User: A protein surface that mixes charged, polar and oily groups poses a chemical problem: a binder has to displace water from it while giving the buried polar groups new partners. Here the target is polyketide synthase from Mycobacterium, possibly just one domain, and the binder is an antibody Fv.

Target sequence: MKSYDEIEAMLAEQVADRTGTPANEVDRTRRFDKLGLDSADAVRLVGELEDFVGRPLSAALPYNYPTIEQLARCIANGDD

Starting design: VH: QITLKESGPTLVKPTQTLTLTCTFSGFSLDEILTKVSWIRQPPGKALEWLASIFWADIKEYNPSLKSRLTVTKDTSKNQVVLTMTNMDPVDTATYYCARNRGGDDAYWGQGTLVTVSS VL: DIQMTQSPSSLSTSVGDRVTITCRASQDINNFLAWYQQKPGKAPKLLIYDADKLQSGVASRFSGSGSGTDFTFTISSLQPEDVATYFCQQFFNSTLTFGQGTKLEIK

Modelled complex:
Amino acid sequence: MKSYDEIEAMLAEQVADRTGTPANEVDRTRRFDKLGLDSADAVRLVGELEDFVGRPLSAALPYNYPTIEQLARCIANGDD
Amino acid sequence: QITLKESGPTLVKPTQTLTLTCTFSGFSLDEILTKVSWIRQPPGKALEWLASIFWADIKEYNPSLKSRLTVTKDTSKNQVVLTMTNMDPVDTATYYCARNRGGDDAYWGQGTLVTVSS
Amino acid sequence: DIQMTQSPSSLSTSVGDRVTITCRASQDINNFLAWYQQKPGKAPKLLIYDADKLQSGVASRFSGSGSGTDFTFTISSLQPEDVATYFCQQFFNSTLTFGQGTKLEIK
Repeated sequence: MKSYDEIEAMLAEQVADRTGTPANEVDRTRRFDKLGLDSADAVRLVGELEDFVGRPLSAALPYNYPTIEQLARCIANGDD
Repeated sequence: QITLKESGPTLVKPTQTLTLTCTFSGFSLDEILTKVSWIRQPPGKALEWLASIFWADIKEYNPSLKSRLTVTKDTSKNQVVLTMTNMDPVDTATYYCARNRGGDDAYWGQGTLVTVSS
Repeated sequence: DIQMTQSPSSLSTSVGDRVTITCRASQDINNFLAWYQQKPGKAPKLLIYDADKLQSGVASRFSGSGSGTDFTFTISSLQPEDVATYFCQQFFNSTLTFGQGTKLEIK
């Protein structure tokens, strides 16, 4: 089972890869749309998150959990 | 500037199908975290969510009305279309479309009153 | 579905008074709650998002608080232009639900 810190770091790396920002500089509390991700990026982010945690996830999750911190906490707590 | 406008008939007869169009500008439904929702408000009553369509072509419907509702989009026309079958006088309401982009970004159309009567 | 129970259903009070309206969610919705103002014949207007954040251009007398299941909306000093119906709305999941509304009037 992945921890909050593992999920948060994985999400930060995915965002960093898309935005060209070093992963340690990605704002974990800023909304994905303010970080420069587009709709294809969000779908891919959820797909990578599914693979990382090994269970199916709703593609709409970033709407309800629009920051790295919120999404990682949701997944770590099983609140989806 | 973000705007939304509902259009369609203002009077329908019982059993007919209602089709409403939300035409919007200033955003695309393909933008991340973007959702367009249909919400209605019977006169003097609370708002009731009907359906939503998301940036990823995900559609969600109010479970109590799901069998009567269809929502579709045409991104090239900046339109979302709601179809509601088997209309009844209790469905008389003002129908709104609204765009949300997460928690802090809500834009509503002016609404259109649809009256269902013989 | 997440049920939103709002109270009171109506409230009549004086200009300058403090107004408090509550919403309770049927399950934990974190901070995914909004407060709206609706005047007759108009679309709802967003006042508070994420439970406690004031929307741009909204007067500072409006505020929100709470998380989880219990949420409070406050007008610190009621003004004549605040006569309206106020709704909470959850956006925790894709199924949007609204409180029944509180009709606010001035004595």

Reply: Every structure and binding outcome here is a computed prediction, not a measurement. H: and L: mark the antibody's heavy and light chains, and target residues have no prefix. Numbering is sequential along each chain, with no antibody scheme. Each trial is made from, and compared with, the incumbent, the best design so far.

User: H:I58, in CDR-H2, rests against A59 and A60. Is binding lost with H:I58->N?

Reply: Yes, predicted binding declines sharply, and the variant cannot be placed reliably on the target. A polar amide is probably a poor partner for two alanine methyl groups.

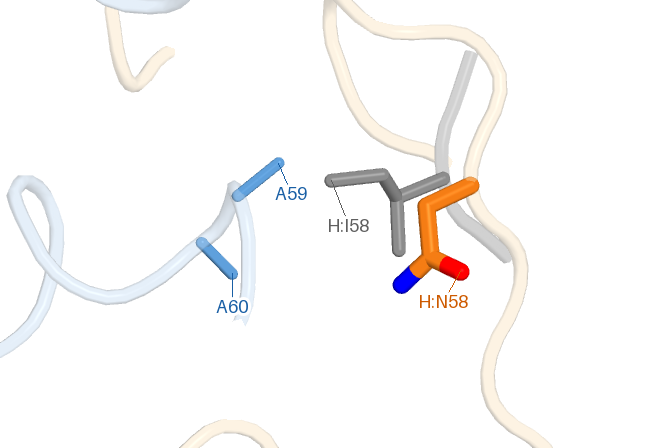
H:I58->N is laid onto the incumbent's pose near A59 and A60, with the old side chain gray, the new one orange and target residues blue. Only one of the repeated predictions is pictured each time, with dashes for its possible hydrogen bonds; the discussion ignores those that don't recur across predictions.

User: L:N93, in CDR-L3, grazes N64. True or false: L:N93->G makes a weaker binder.

Reply: False; predicted binding barely shifts. The glycine backbone hydrogen-bonds to N64, while Y63 gains contact with H:L33 and loses it with H:W55. The asparagine side chain seems to contribute little. The incumbent stays.

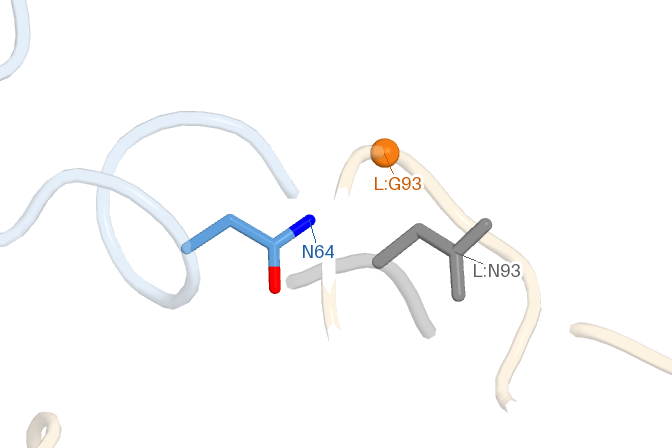
L:N93->G is shown beside N64.

User: H:R101, in CDR-H3, forms a salt bridge with D33, and its backbone hydrogen-bonds to R31. Gain, loss or no change from H:R101->W?

Reply: A predicted loss, with no dependable structure. Tryptophan has no charge to pair with D33, which is the likely cost.

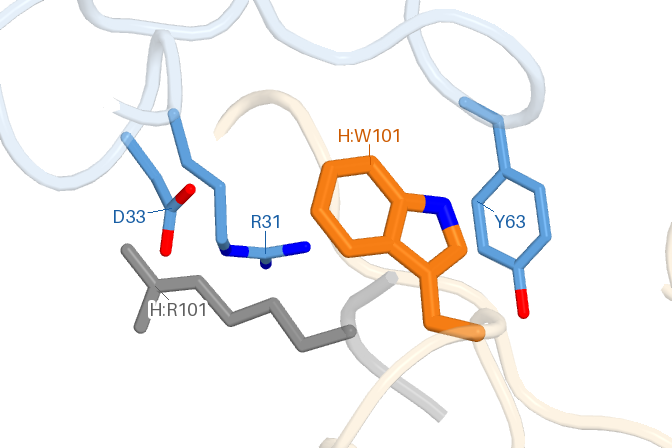
H:R101->W is laid onto the incumbent's pose near R31, D33 and Y63.

User: H:I32, in CDR-H1, lies against D33, L37, D38 and A42, and H:G102 skims R31 and Y63. With H:I32->D and H:G102->Y together, would you call the result stronger or weaker?

Reply: Weaker, as modelled, and its placement is uncertain. Aspartate may be repelled by D33 and D38, and tyrosine may be too large, but this trial cannot separate the two.

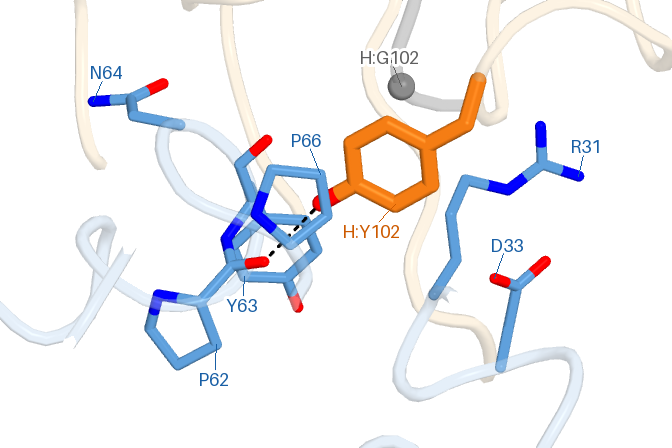
H:G102->Y is shown with R31, D33, P62 and Y63.

User: L:F91, in CDR-L3, only brushes N64. Is binding lost with L:F91->H?

Reply: No, predicted binding is gained. The histidine hydrogen-bonds to N64 through both backbone and side chain, and H:W55 picks up A60. A polar ring plausibly suits the amide of N64 better than a hydrocarbon ring does. The change is carried forward.

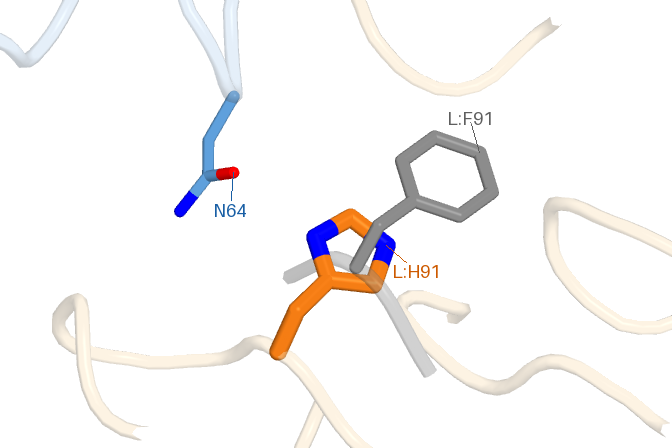
L:F91->H is shown beside N64.

User: H:L33 sits against D33 and P62, while H:W55 spans S39, A42, A60, P62 and Y63. True or false: H:L33->Y with H:W55->Y weakens the binder.

Reply: True, it is predicted to be far weaker, and no trustworthy arrangement emerges. Tyrosine could crowd the leucine's space or cover less surface than the tryptophan; neither change can be singled out.

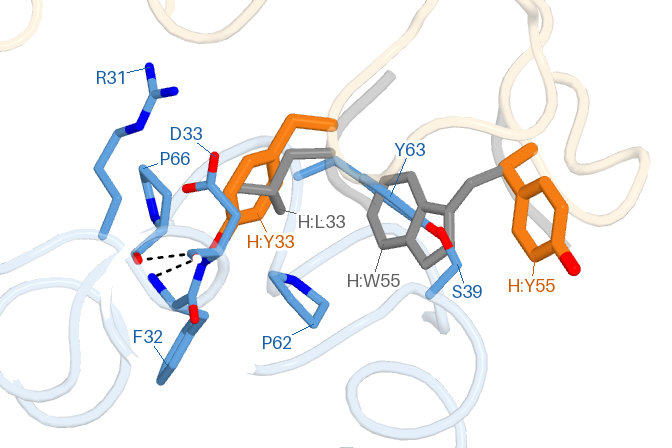
H:L33->Y and H:W55->Y are shown with D33, S39, P62 and Y63.

User: Gain, loss or no change from H:L33->S alone, at that same contact with D33 and P62?

Reply: A large predicted loss, leaving the new contacts unknown. Small, polar serine presumably gives up the leucine's nonpolar fit against the proline ring.

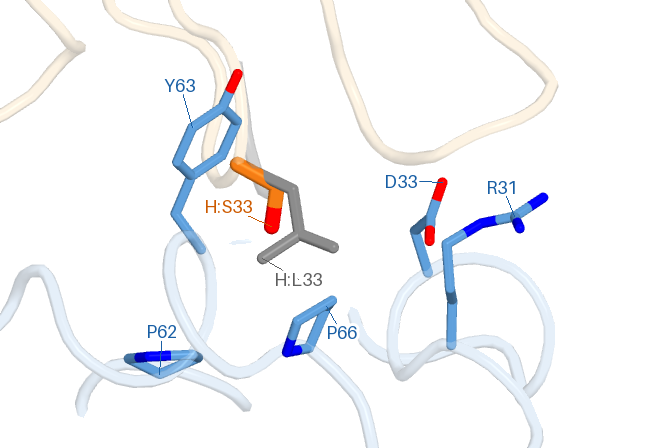
H:L33->S is shown with R31, D33, P62 and P66.

User: H:K35 leans on Y63. If H:K35->R were made, would the binder be stronger or weaker?

Reply: Neither; the prediction is comparable to before. Arginine also lies against Y63, suggesting that either long, positive side chain suits the aromatic ring. The incumbent keeps lysine.

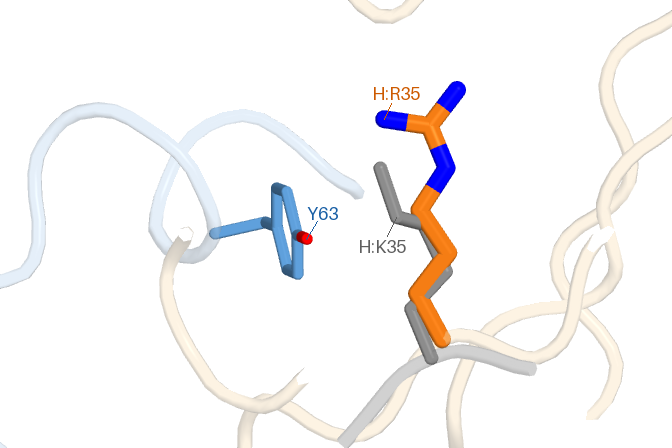
H:K35->R is shown beside Y63.

User: Is binding lost when that lysine beside Y63 is changed by H:K35->A?

Reply: Yes, computed binding declines. Alanine still contacts Y63, so the contacts alone do not explain it. Since arginine is tolerated, length or positive charge may matter.

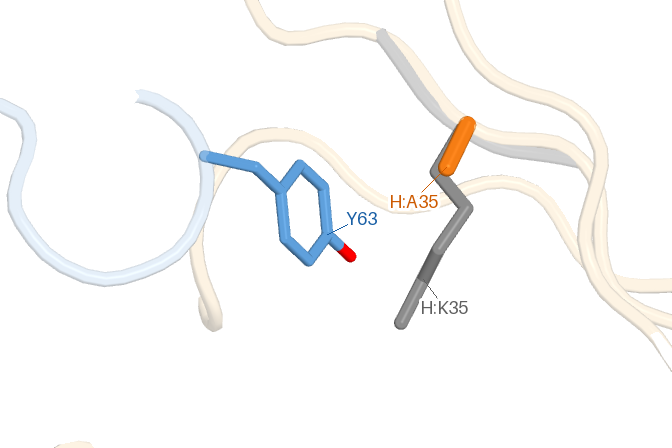
H:K35->A is shown beside Y63.

User: Back to the leucine against D33 and P62. True or false: H:L33->F makes a weaker binder.

Reply: True, far weaker in the prediction, with no settled binding geometry. Being hydrophobic is evidently not enough. Taken with serine and the tyrosine pair, this suggests a space that fits leucine's size and branched shape.

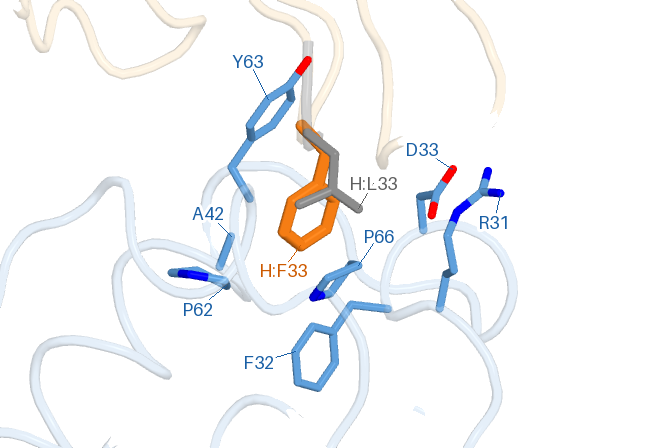
H:L33->F is shown with the target's F32, D33, P62 and Y63.

User: H:D104, in CDR-H3, makes a salt bridge with R31. Gain, loss or no change from H:D104->Y?

Reply: A large computed loss. The structure is too uncertain to read, but replacing the countercharge to R31 with a bulky neutral ring is a likely cause.

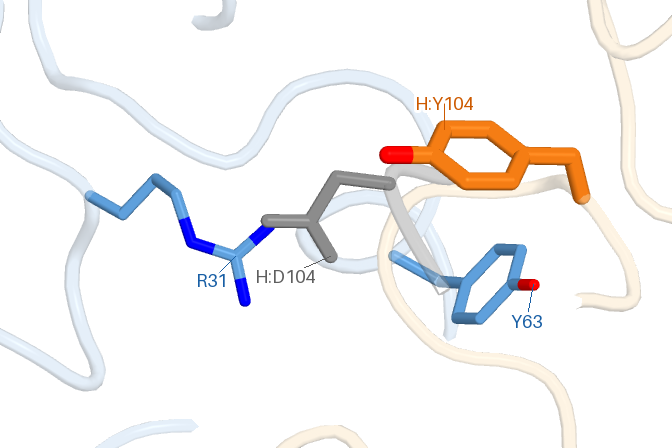
H:D104->Y is laid onto the incumbent's pose near R31 and Y63.

User: L:F32, in CDR-L1, covers N64 and Y65. Would L:F32->N give a stronger or weaker binder?

Reply: Weaker, by prediction. Asparagine only grazes N64 and leaves Y65, and L:H91 loses its side-chain hydrogen bond to N64. The ring probably both supplies contact surface and steadies that neighboring bond.

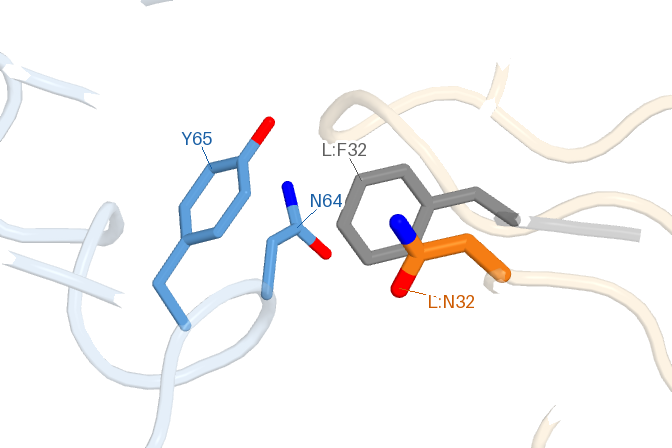
L:F32->N is shown with N64 and Y65.

User: H:D104 pairs with R31, and L:F92 has only glancing contact with Y65 and D79. Is binding lost with H:D104->E plus L:F92->R?

Reply: No, modelled binding is gained. Glutamate keeps the salt bridge to R31, while arginine forms one with D79 and hydrogen-bonds to its backbone. The H:G103 backbone also gains a hydrogen bond to Y63. Better charge pairing is a plausible reason, though neither change is tested alone. Both join the incumbent.

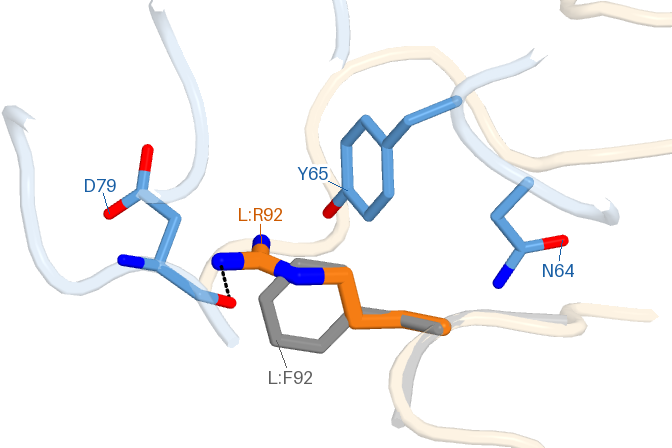
L:F92->R is shown with N64, Y65 and D79.

User: H:L33 still meets D33 and P62, and L:F32 meets N64 and Y65. True or false: H:L33->Q with L:F32->T weakens binding.

Reply: True, predicted binding falls steeply, and the complex has no reliable structure. Both changes put polar groups at nonpolar contacts that earlier trials show to be sensitive, so both may contribute.

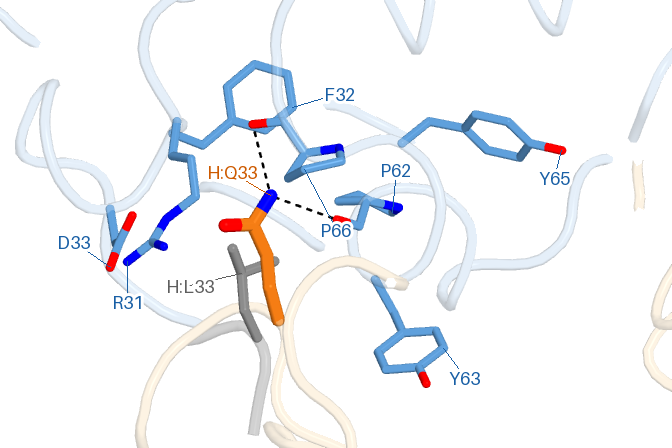
H:L33->Q is shown with R31, D33, P62 and Y63.

User: H:I32 now nestles against the target's F32, D33, L37, D38 and A42. Gain, loss or no change from H:I32->L?

Reply: Essentially no change in predicted binding. Leucine reaches the same residues, although H:W55 loses A42 and H:N100 loses Y63. This spot appears to accept either branched hydrocarbon. The incumbent keeps isoleucine.

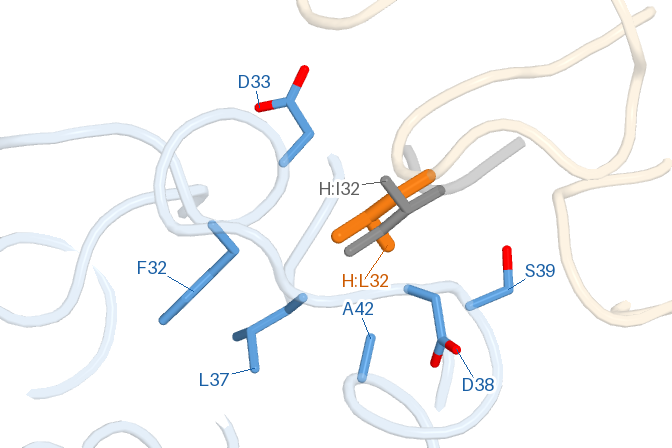
H:I32->L is shown with the target's F32, D33, L37, D38 and A42.

User: H:G102 makes only faint contact with R31 and Y63. If H:G102->A were made, would you call the result stronger or weaker?

Reply: Stronger, as computed. Alanine settles against Y63, and its backbone hydrogen-bonds to R31. H:L33 gains R31 and P66, while H:I32 loses A42, H:I58 loses A60, and the H:D30 backbone loses its hydrogen bond to S39. The methyl may fill a small gap and stiffen the loop. This becomes the incumbent.

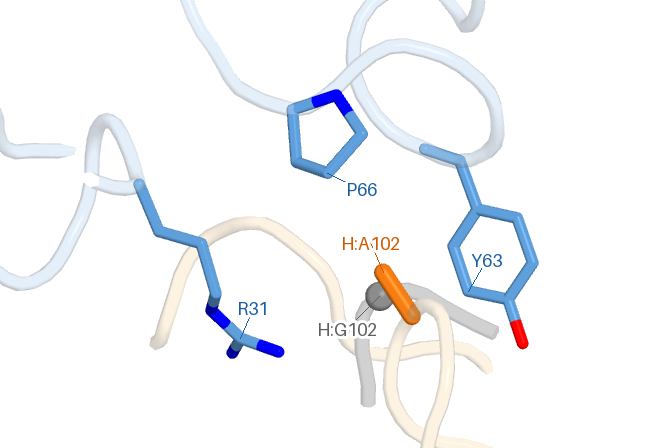
H:G102->A is shown with R31, Y63 and P66.

User: H:I58 now rests on A59 alone. Is binding lost with H:I58->F?

Reply: Yes, predicted binding declines. The ring contacts A60 instead. H:D30 regains S39 and H:I32 regains A42, but H:L33 loses R31 and P66. The larger side chain may nudge the heavy chain into a less favorable seating, so isoleucine stays.

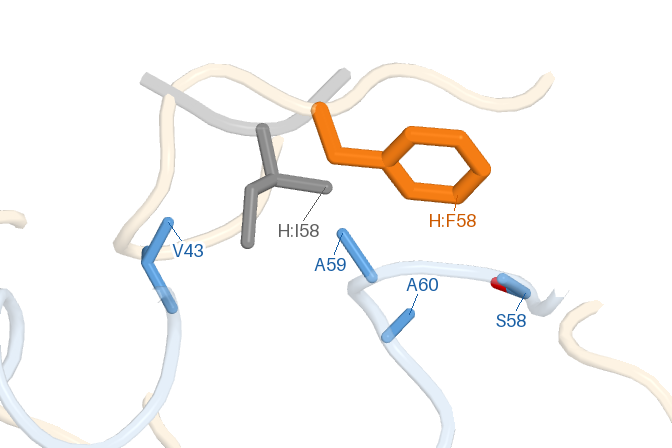
H:I58->F is shown with V43, S58, A59 and A60.

User: Which design is best overall?

Reply: The one carrying L:F91->H, H:D104->E, L:F92->R and H:G102->A. It is predicted to bind far better than the start, with a confidently modelled interface.

Final design: VH: QITLKESGPTLVKPTQTLTLTCTFSGFSLDEILTKVSWIRQPPGKALEWLASIFWADIKEYNPSLKSRLTVTKDTSKNQVVLTMTNMDPVDTATYYCARNRAGEDAYWGQGTLVTVSS VL: DIQMTQSPSSLSTSVGDRVTITCRASQDINNFLAWYQQKPGKAPKLLIYDADKLQSGVASRFSGSGSGTDFTFTISSLQPEDVATYFCQQHRNSTLTFGQGTKLEIK

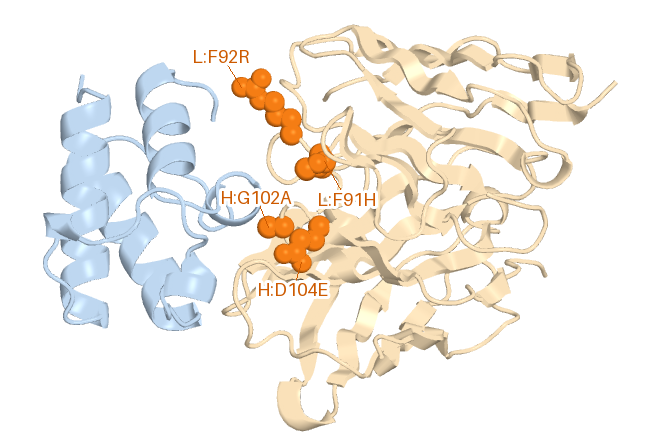
The whole final complex has the target in pale blue, the binder in pale orange and side chains that differ from the start as orange spheres.

User: What does this target want from a binder?

Reply: The predictions favor a closely fitted nonpolar center: leucine at H:33 against P62, isoleucine or leucine at H:32 beside L37, and isoleucine at H:58 on A59. Around Y63, the best design keeps the rings of H:F54 and H:W55, though neither is tested alone, and the trials favor a long positive residue at H:35 and a small alanine at H:102.

Around that center they favor matched polar partners: H:R101 for D33, an acid at H:104 for R31, and L:H91 for N64, with aromatic L:F32 covering N64 and Y65. L:R92 is supported only together with H:E104, and in the final structure it keeps its hydrogen bond to the D79 backbone but not the salt bridge.

They disfavor trading the charged residues at H:101 and H:104 for aromatics, shortening H:35 to alanine, putting small polar residues at H:33, H:58 or L:32, and placing rings at H:33 or H:58, where branched side chains seem to fit better.